# Nanobody mutations against the spore protein Tlp

The target is the small, acid-soluble spore protein Tlp from Bacillales: MSKINPKPNDSADNEERLKKTISNMEAAEEAMAFAEGQERATIKSKNERRAKSIEDLKNEIIEEDKSRVNGYI

The starting nanobody, numbered sequentially along its chain: QVQLQESGGGLVQAGGSLRLSCAASGRTFIIFVMGWFRQAPGKEREFVATIRMVTGRTYYTDSVKGRFTISRDNAKNTVYLQMNSLKPDDTAVYYCAATTEYVTDVRSPENYDYWGQGTQVTVSS

Modelled complex:
């Protein structure tokens, strides 16, 4: 096996990761109001990465939900 | 893909209260922010109140602070706007808005992808 199997992509785990990432981003946005110079640039850079993670997690949750709904009758 | 259904508008005397509701329905979505904007005749649509659905953080325009309260029910993808101490200046069409994207600026109507049809709130003096 080329790598340990990653955790299964299940929507409950991804929803918790999404909530945590959003909470961290909100806290960082509050901190940025008091930050200057390099500290502000660092917070902005971290939040850009968090925004990408949010998009990826959203798409995974949506795809998982589509699979369940399409199989649900 | 997301439909918003508003309810709770109407006619009320100044000093009175109304409660607006907005429920989101549809398939396979996550709502990041929901809330309310309003538009009076001859004016631009203005921000009233929004809530981040995941964390519950709330935002209000200054003229409604202390009088309006936004709340959420995540299980139903629904938000409520409790409007107390209503004034004639609160008369407007109230629109529910929602976005399925993370946004930093929750006050700009440009950041909302989905809109309800609006519900009239009329406050008589």
């Amino acid at each position: 096996m080329s790598k340990i199997n990653p955790k299964p992509n299940d929507s409950a785990d991804n929803e918790e990761r999404l909530k945590k990432t959003i909470s961290n981003m909100e806290a960082a946005e509050e901190a940025m109001a008091f930050a200057e110079g390099q500290e502000r640039a660092t917070i902005k850079s971290k939040n850009e990465r968090r925004a990408k993670s949010i998009e990826d997690l959203k798409n995974e949750i949506i795809e998982e939900d589509k699979s369940r709904v399409n199989g649900y009758i | 893909q997301v439909q918003l259904q508003e309810s709770g508008g109407g006619l009320v005397q100044a000093g009175g209260s109304l409660r607006l509701s907005c429920a989101a329905s549809g398939r396979t979505f996550i709502i990041f922010v929901m809330g309310w904007f309003r538009q009076a005749p001859g004016k631009e649509r203005e921000f009233v109140a929004t809530i981040r659905m995941v964390t519950g953080r709330t935002y209000y325009t200054d003229s409604v602070k202390g009088r309006f309260t936004i709340s959420r029910d995540n299980a139903k993808n629904t938000v409520y706007l409790q409007m107390n101490s209503l004034k004639p200046d609160d008369t407007a069409v109230y629109y529910c808005a929602a976005t399925t994207e993370y946004v930093t600026d929750v006050r700009s109507p440009e950041n909302y992808d989905y809109w309800g049809q609006g519900t009239q709130v009329t406050v008589s003096s």

All structures and outcomes here are computed predictions, not measurements.

## 1. I30F/E101T

In the nanobody's CDR1, I30 rests against target L18, K58 and I61, while E101 in CDR3 forms a salt bridge with K58. The variant ranks about level with the starting design, which remains the reference. F30 additionally reaches target I62, but T101 gives up the salt bridge, so gain and loss may cancel.

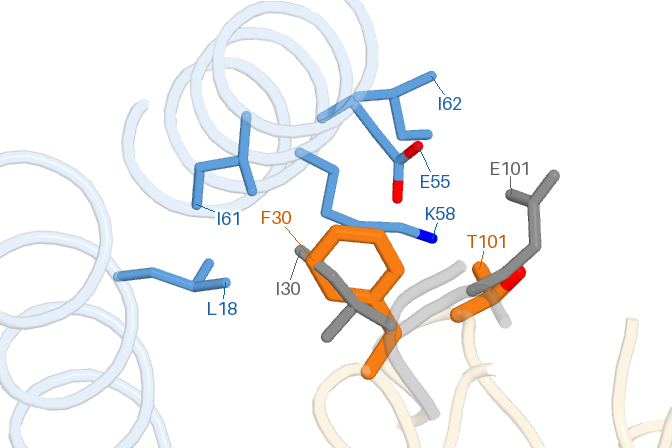
I30F/E101T near target L18, E55, K58, I61 and I62, with old side chains gray, new ones orange and target residues blue. In every panel, a dashed line is a polar contact in that particular model; only those that persist from model to model count as bonds in the text.

## 2. F29P/I30F

I30F is now paired with proline in place of its neighbor F29, which has no regular contact with the target. This variant ranks worse. It cannot be placed reliably on Tlp, leaving no contacts to interpret.

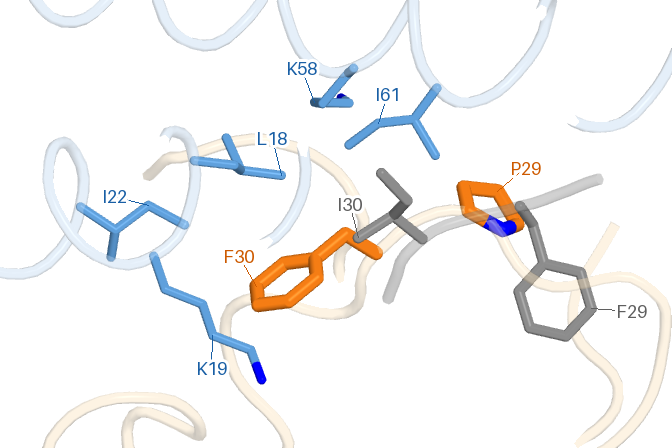
F29P/I30F with target L18, K19, I22, K58 and I61.

## 3. I30F/F32I

Here I30F accompanies a smaller side chain at F32, which lies against target L18, I22, I54 and K58. The pair is predicted to bind more tightly and becomes the reference. The pose shifts: F30 covers target L18, K58, I61 and I62, I32 keeps only I22, and nanobody R27 gains I62 and a salt bridge to D65. Moving the aromatic ring along CDR1 may suit this hydrophobic helical surface, though the two mutations share the credit.

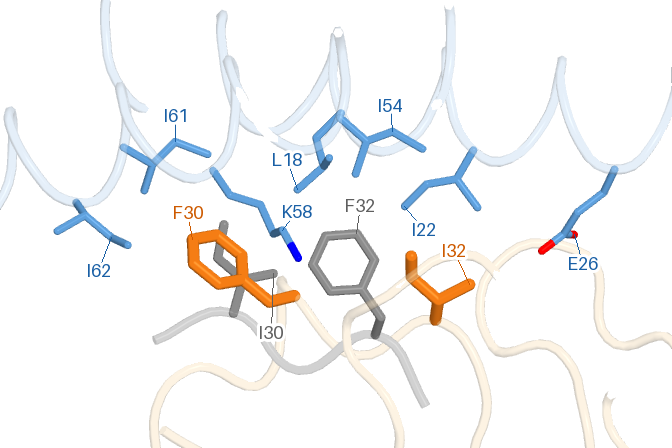
I30F/F32I among target L18, I22, E26, I54, K58, I61 and I62.

## 4. F30M/R52E

F30 loses its ring, and R52 in CDR2, salt-bridged to target E26 and E29, reverses its charge. Predicted affinity is lower. The nanobody adopts another pose, with M30 at target N24 and A27 and E52 paired with R17. Repulsion from the target's glutamates could explain the move, but F30M may also contribute.

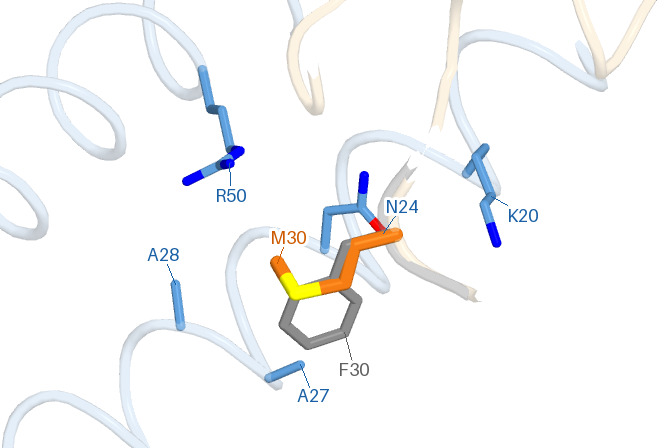
F30M near target K20, N24, A27, A28 and R50, with the old nanobody superposed on the new pose.

## 5. E101T

In the reference, E101 pairs with target K58 but also sits close to the like-charged E55. Threonine is predicted to improve binding and is carried forward. T101 only grazes these two residues. Relieving repulsion probably outweighs losing the salt bridge here, although the same mutation brought no net gain alongside I30F in variant 1, before the pose shifted.

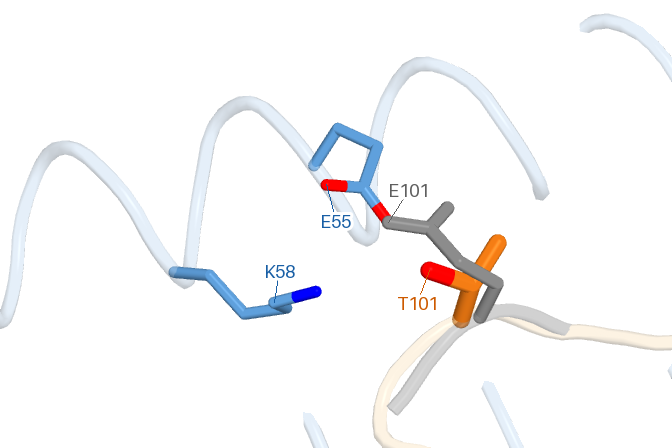
E101T beside target E55 and K58.

## 6. V54L/Y102N

V54 in CDR2 touches target K19, I22 and S23; Y102 in CDR3 lies along M25, E26 and E29 and hydrogen-bonds to E29. The variant is predicted to bind more weakly. L54 loses K19, N102 falls out of contact, and hydrogen bonds from nanobody T55 and T104 disappear. Asparagine is probably too short to replace the tyrosine, though its effect is not separated from that of V54L.

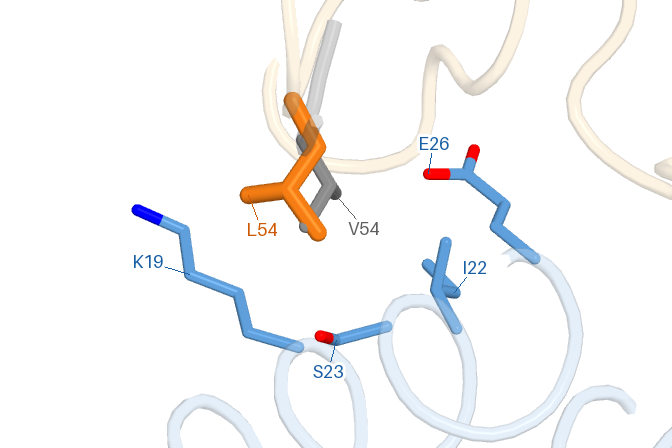
V54L with target K19, I22, S23 and E26.

## 7. F29P

Proline is tested alone at F29, which in this reference contacts target E15, L18 and K19. It ranks worse. P29 merely brushes target I61, so the lost ring contacts may be the cost in this background.

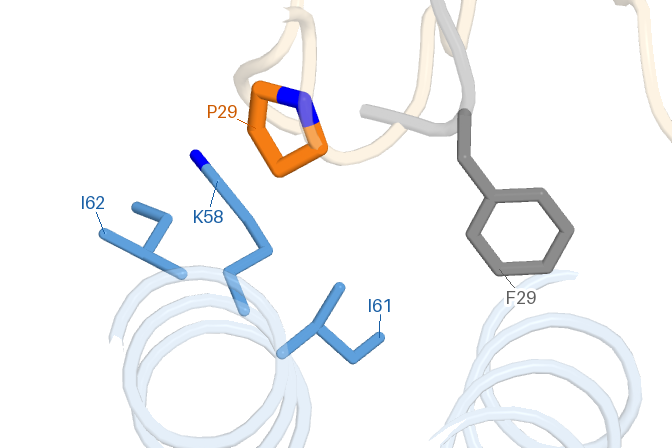
F29P near target K58, I61 and I62, with the old nanobody overlaid on the new pose.

## 8. R27S/T55I

R27 leans on target I62 and pairs with D65, while T55 in CDR2 hydrogen-bonds to E26. Together the mutations are predicted to impair binding severely. No dependable pose emerges. Serine lacks the charge and isoleucine the hydroxyl that those acidic partners suit, and either loss could matter.

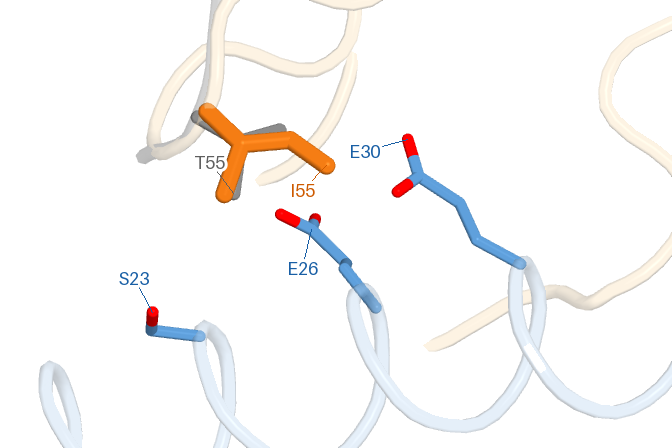
T55I with target S23, E26 and E30.

## 9. M53I

M53 sits in CDR2 without any lasting contact with Tlp. Predicted affinity is essentially unchanged, and the reference stays. I53 is likewise out of contact, consistent with the neutral result.

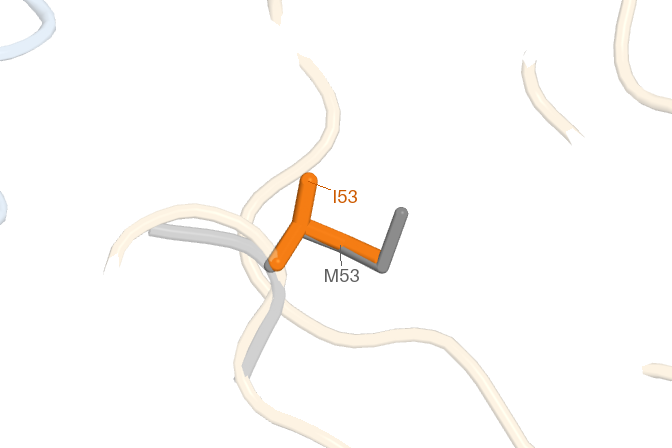
M53I, with no target residue near enough to draw.

## 10. R27W/Y102H

Tryptophan replaces R27, the partner of target I62 and D65, and histidine replaces Y102 at target M25, E26 and E29. The variant ranks far worse. Its position on Tlp is uncertain; disturbing both ends of the interface at once may be too much.

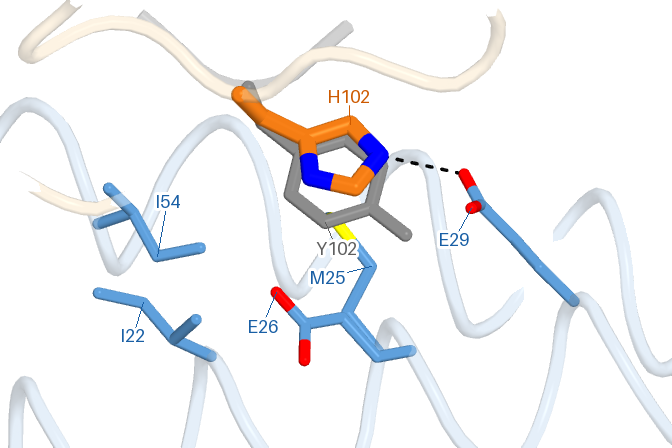
Y102H with target I22, M25, E26, E29 and I54.

## 11. F29P/M53I

The mutations of variants 7 and 9 are combined, replacing F29, on target E15, L18 and K19, and the noncontacting M53. This variant is predicted to bind better and becomes the reference. P29 retains only E15, and I53 remains off the target. The contacts do not explain why the pair helps when neither mutation did alone; a joint effect on loop shape is one possibility.

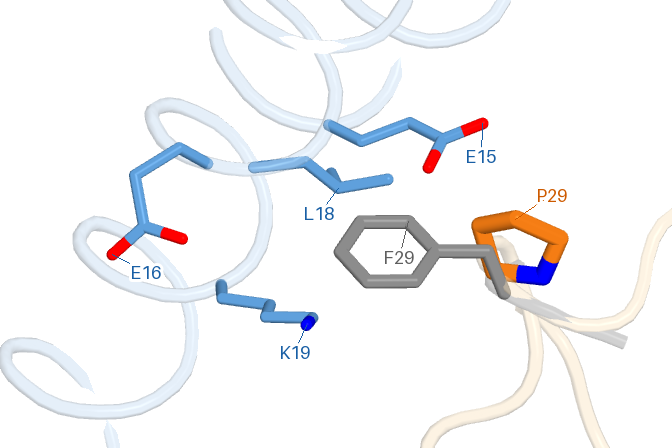
F29P beside target E15, E16, L18 and K19.

## 12. F30I

F30, spanning target L18, K58, I61 and I62, returns to the original isoleucine. Predicted affinity is much lower. I30 touches only L18 and K19, and nanobody R27 also loses I62. This single mutation isolates the value of F30 in this background: its ring probably bridges the two helical segments in a way isoleucine cannot.

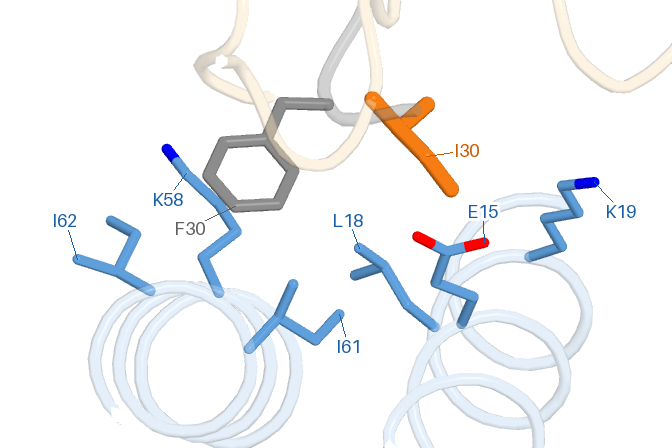
F30I among target E15, L18, K19, K58, I61 and I62.

## 13. F30H/Y102F

F30 becomes a smaller, polar ring, and Y102 loses the hydroxyl that bonds to target E29. The variant is predicted to bind far more weakly. H30 retreats from K58, I61 and I62 to L18 and K19, and nanobody R27 loses its D65 salt bridge. F102 stays in place without the hydrogen bond. The resemblance to variant 12 suggests position 30 is involved, but the hydroxyl may count too.

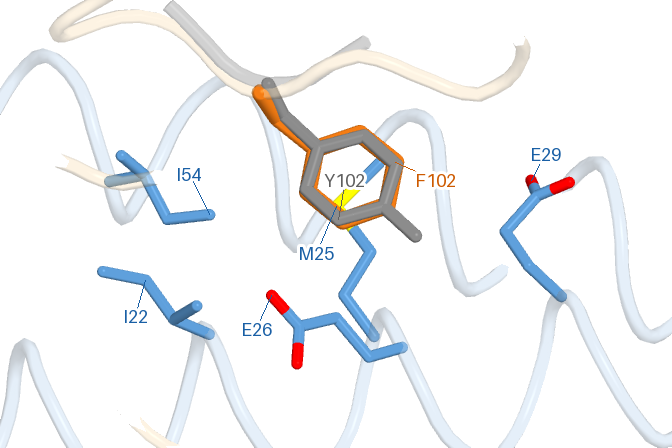
Y102F with target I22, M25, E26, E29 and I54.

## 14. I32V/T104K

I32 touches target I22, and T104 in CDR3 hydrogen-bonds to E29. The pair ranks much worse. V32 still meets I22 and K104 forms a salt bridge with E29, yet nanobody T55 and Y102 lose their hydrogen bonds to E26 and E29. The new charge pair apparently cannot compensate, though either mutation could be the cause.

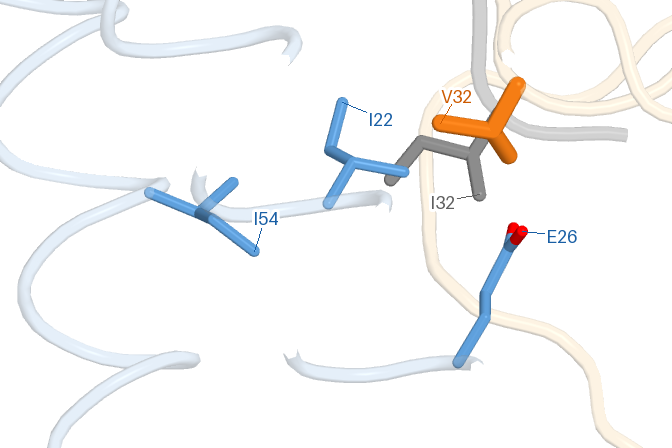
I32V near target I22, E26 and I54.

## 15. R27W/T100E

R27, at target I62 and D65, again becomes tryptophan, while T100 in CDR3, whose backbone bonds to target K58, becomes glutamate. Binding is predicted to be much worse. W27 leaves the target, and although E100 keeps the backbone bond, nanobody Y102 and T104 lose their hydrogen bonds to E29. Both the missing arginine and extra negative charge near an acidic surface are plausible causes.

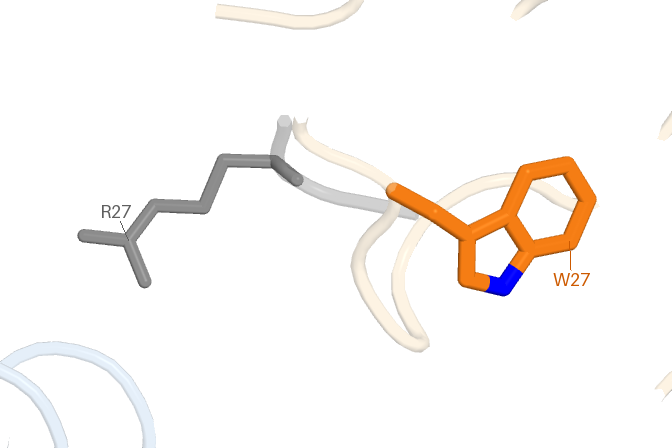
R27W, with the old nanobody superposed on the new pose and no target residue close enough to show.

## 16. I32L/V54W

Both I32 and V54 contact target I22, and V54 also meets K19. Predicted affinity falls steeply with these mutations. L32 and W54 keep the same partners, but nanobody Y102 and T104 no longer hydrogen-bond to target E29. Altered shape and bulk around I22 may push CDR3 out of position.

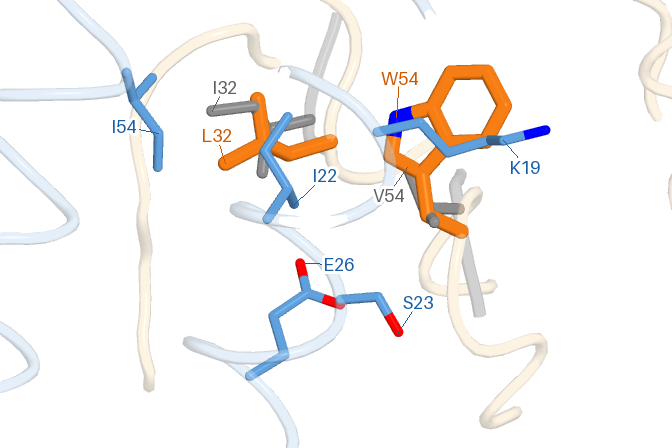
I32L/V54W with target K19, I22, S23, E26 and I54.

## 17. F30Y/R52A

F30, against target L18, K58, I61 and I62, gains a hydroxyl, and R52 gives up the side chain that pairs with E26. The variant ranks far below the reference. No reliable complex is modelled. A polar group on the hydrophobic patch and a missing salt bridge could each be responsible.

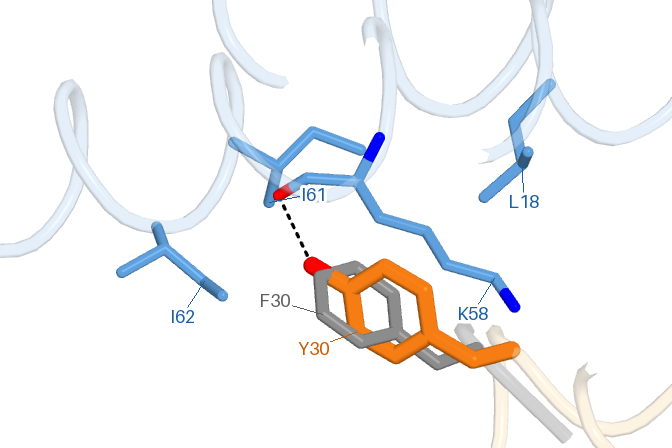
F30Y with target L18, K58, I61 and I62.

## 18. T55R

T55 touches target S23 and hydrogen-bonds to E26. Arginine is predicted to bind more weakly. R55 bonds to S23, contacts E26 and A27 and forms a salt bridge with E30, but CDR1 loses contact with target E15 and I62. The long side chain seems to gain locally at the expense of the overall fit.

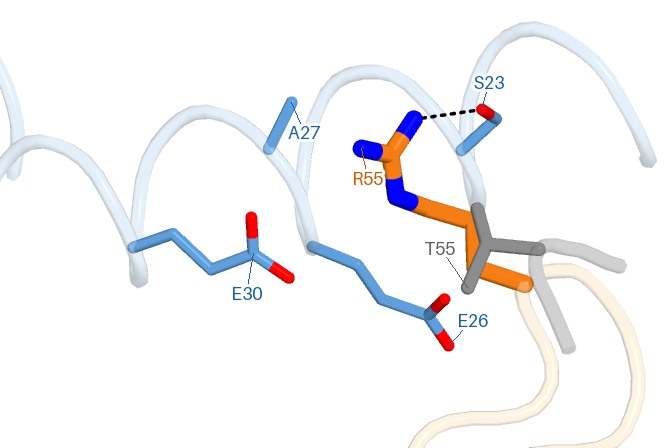
T55R beside target S23, E26, A27 and E30.

## What Tlp wants from a binder

The best design is variant 11, carrying F29P/I30F/F32I/M53I/E101T. It has a confidently modelled interface and ranks far better than the start: QVQLQESGGGLVQAGGSLRLSCAASGRTPFIIVMGWFRQAPGKEREFVATIRIVTGRTYYTDSVKGRFTISRDNAKNTVYLQMNSLKPDDTAVYYCAATTTYVTDVRSPENYDYWGQGTQVTVSS

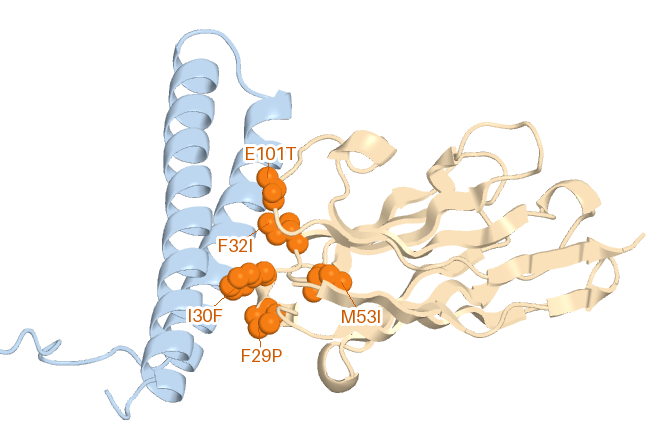
The final complex, with Tlp pale blue, the nanobody pale orange and side chains that differ from the start as orange spheres.

The predictions favor a hydrophobic center, with phenylalanine at nanobody position 30 across target L18, K58, I61 and I62, and compact, branched I32 and V54 on target I22. F30 has the most direct support.

Around that center, they favor arginines and hydroxyls facing the target's acidic residues: R27 to D65, R52 and T55 to E26, R57 to E30, and Y102 and T104 to E29. Most were changed only in pairs, and R57 never, so their individual weights are uncertain. The backbone of nanobody T100 holds target K58, and neutral threonine is preferred at 101, near target E55. P29 and I53 help only together.

The changes to avoid, by these predictions, are shrinking F30, placing acidic side chains near the target's glutamates, and lengthening the short residues at 54, 55 or 104. Even a new salt bridge can accompany lower predicted affinity when established contacts are lost elsewhere.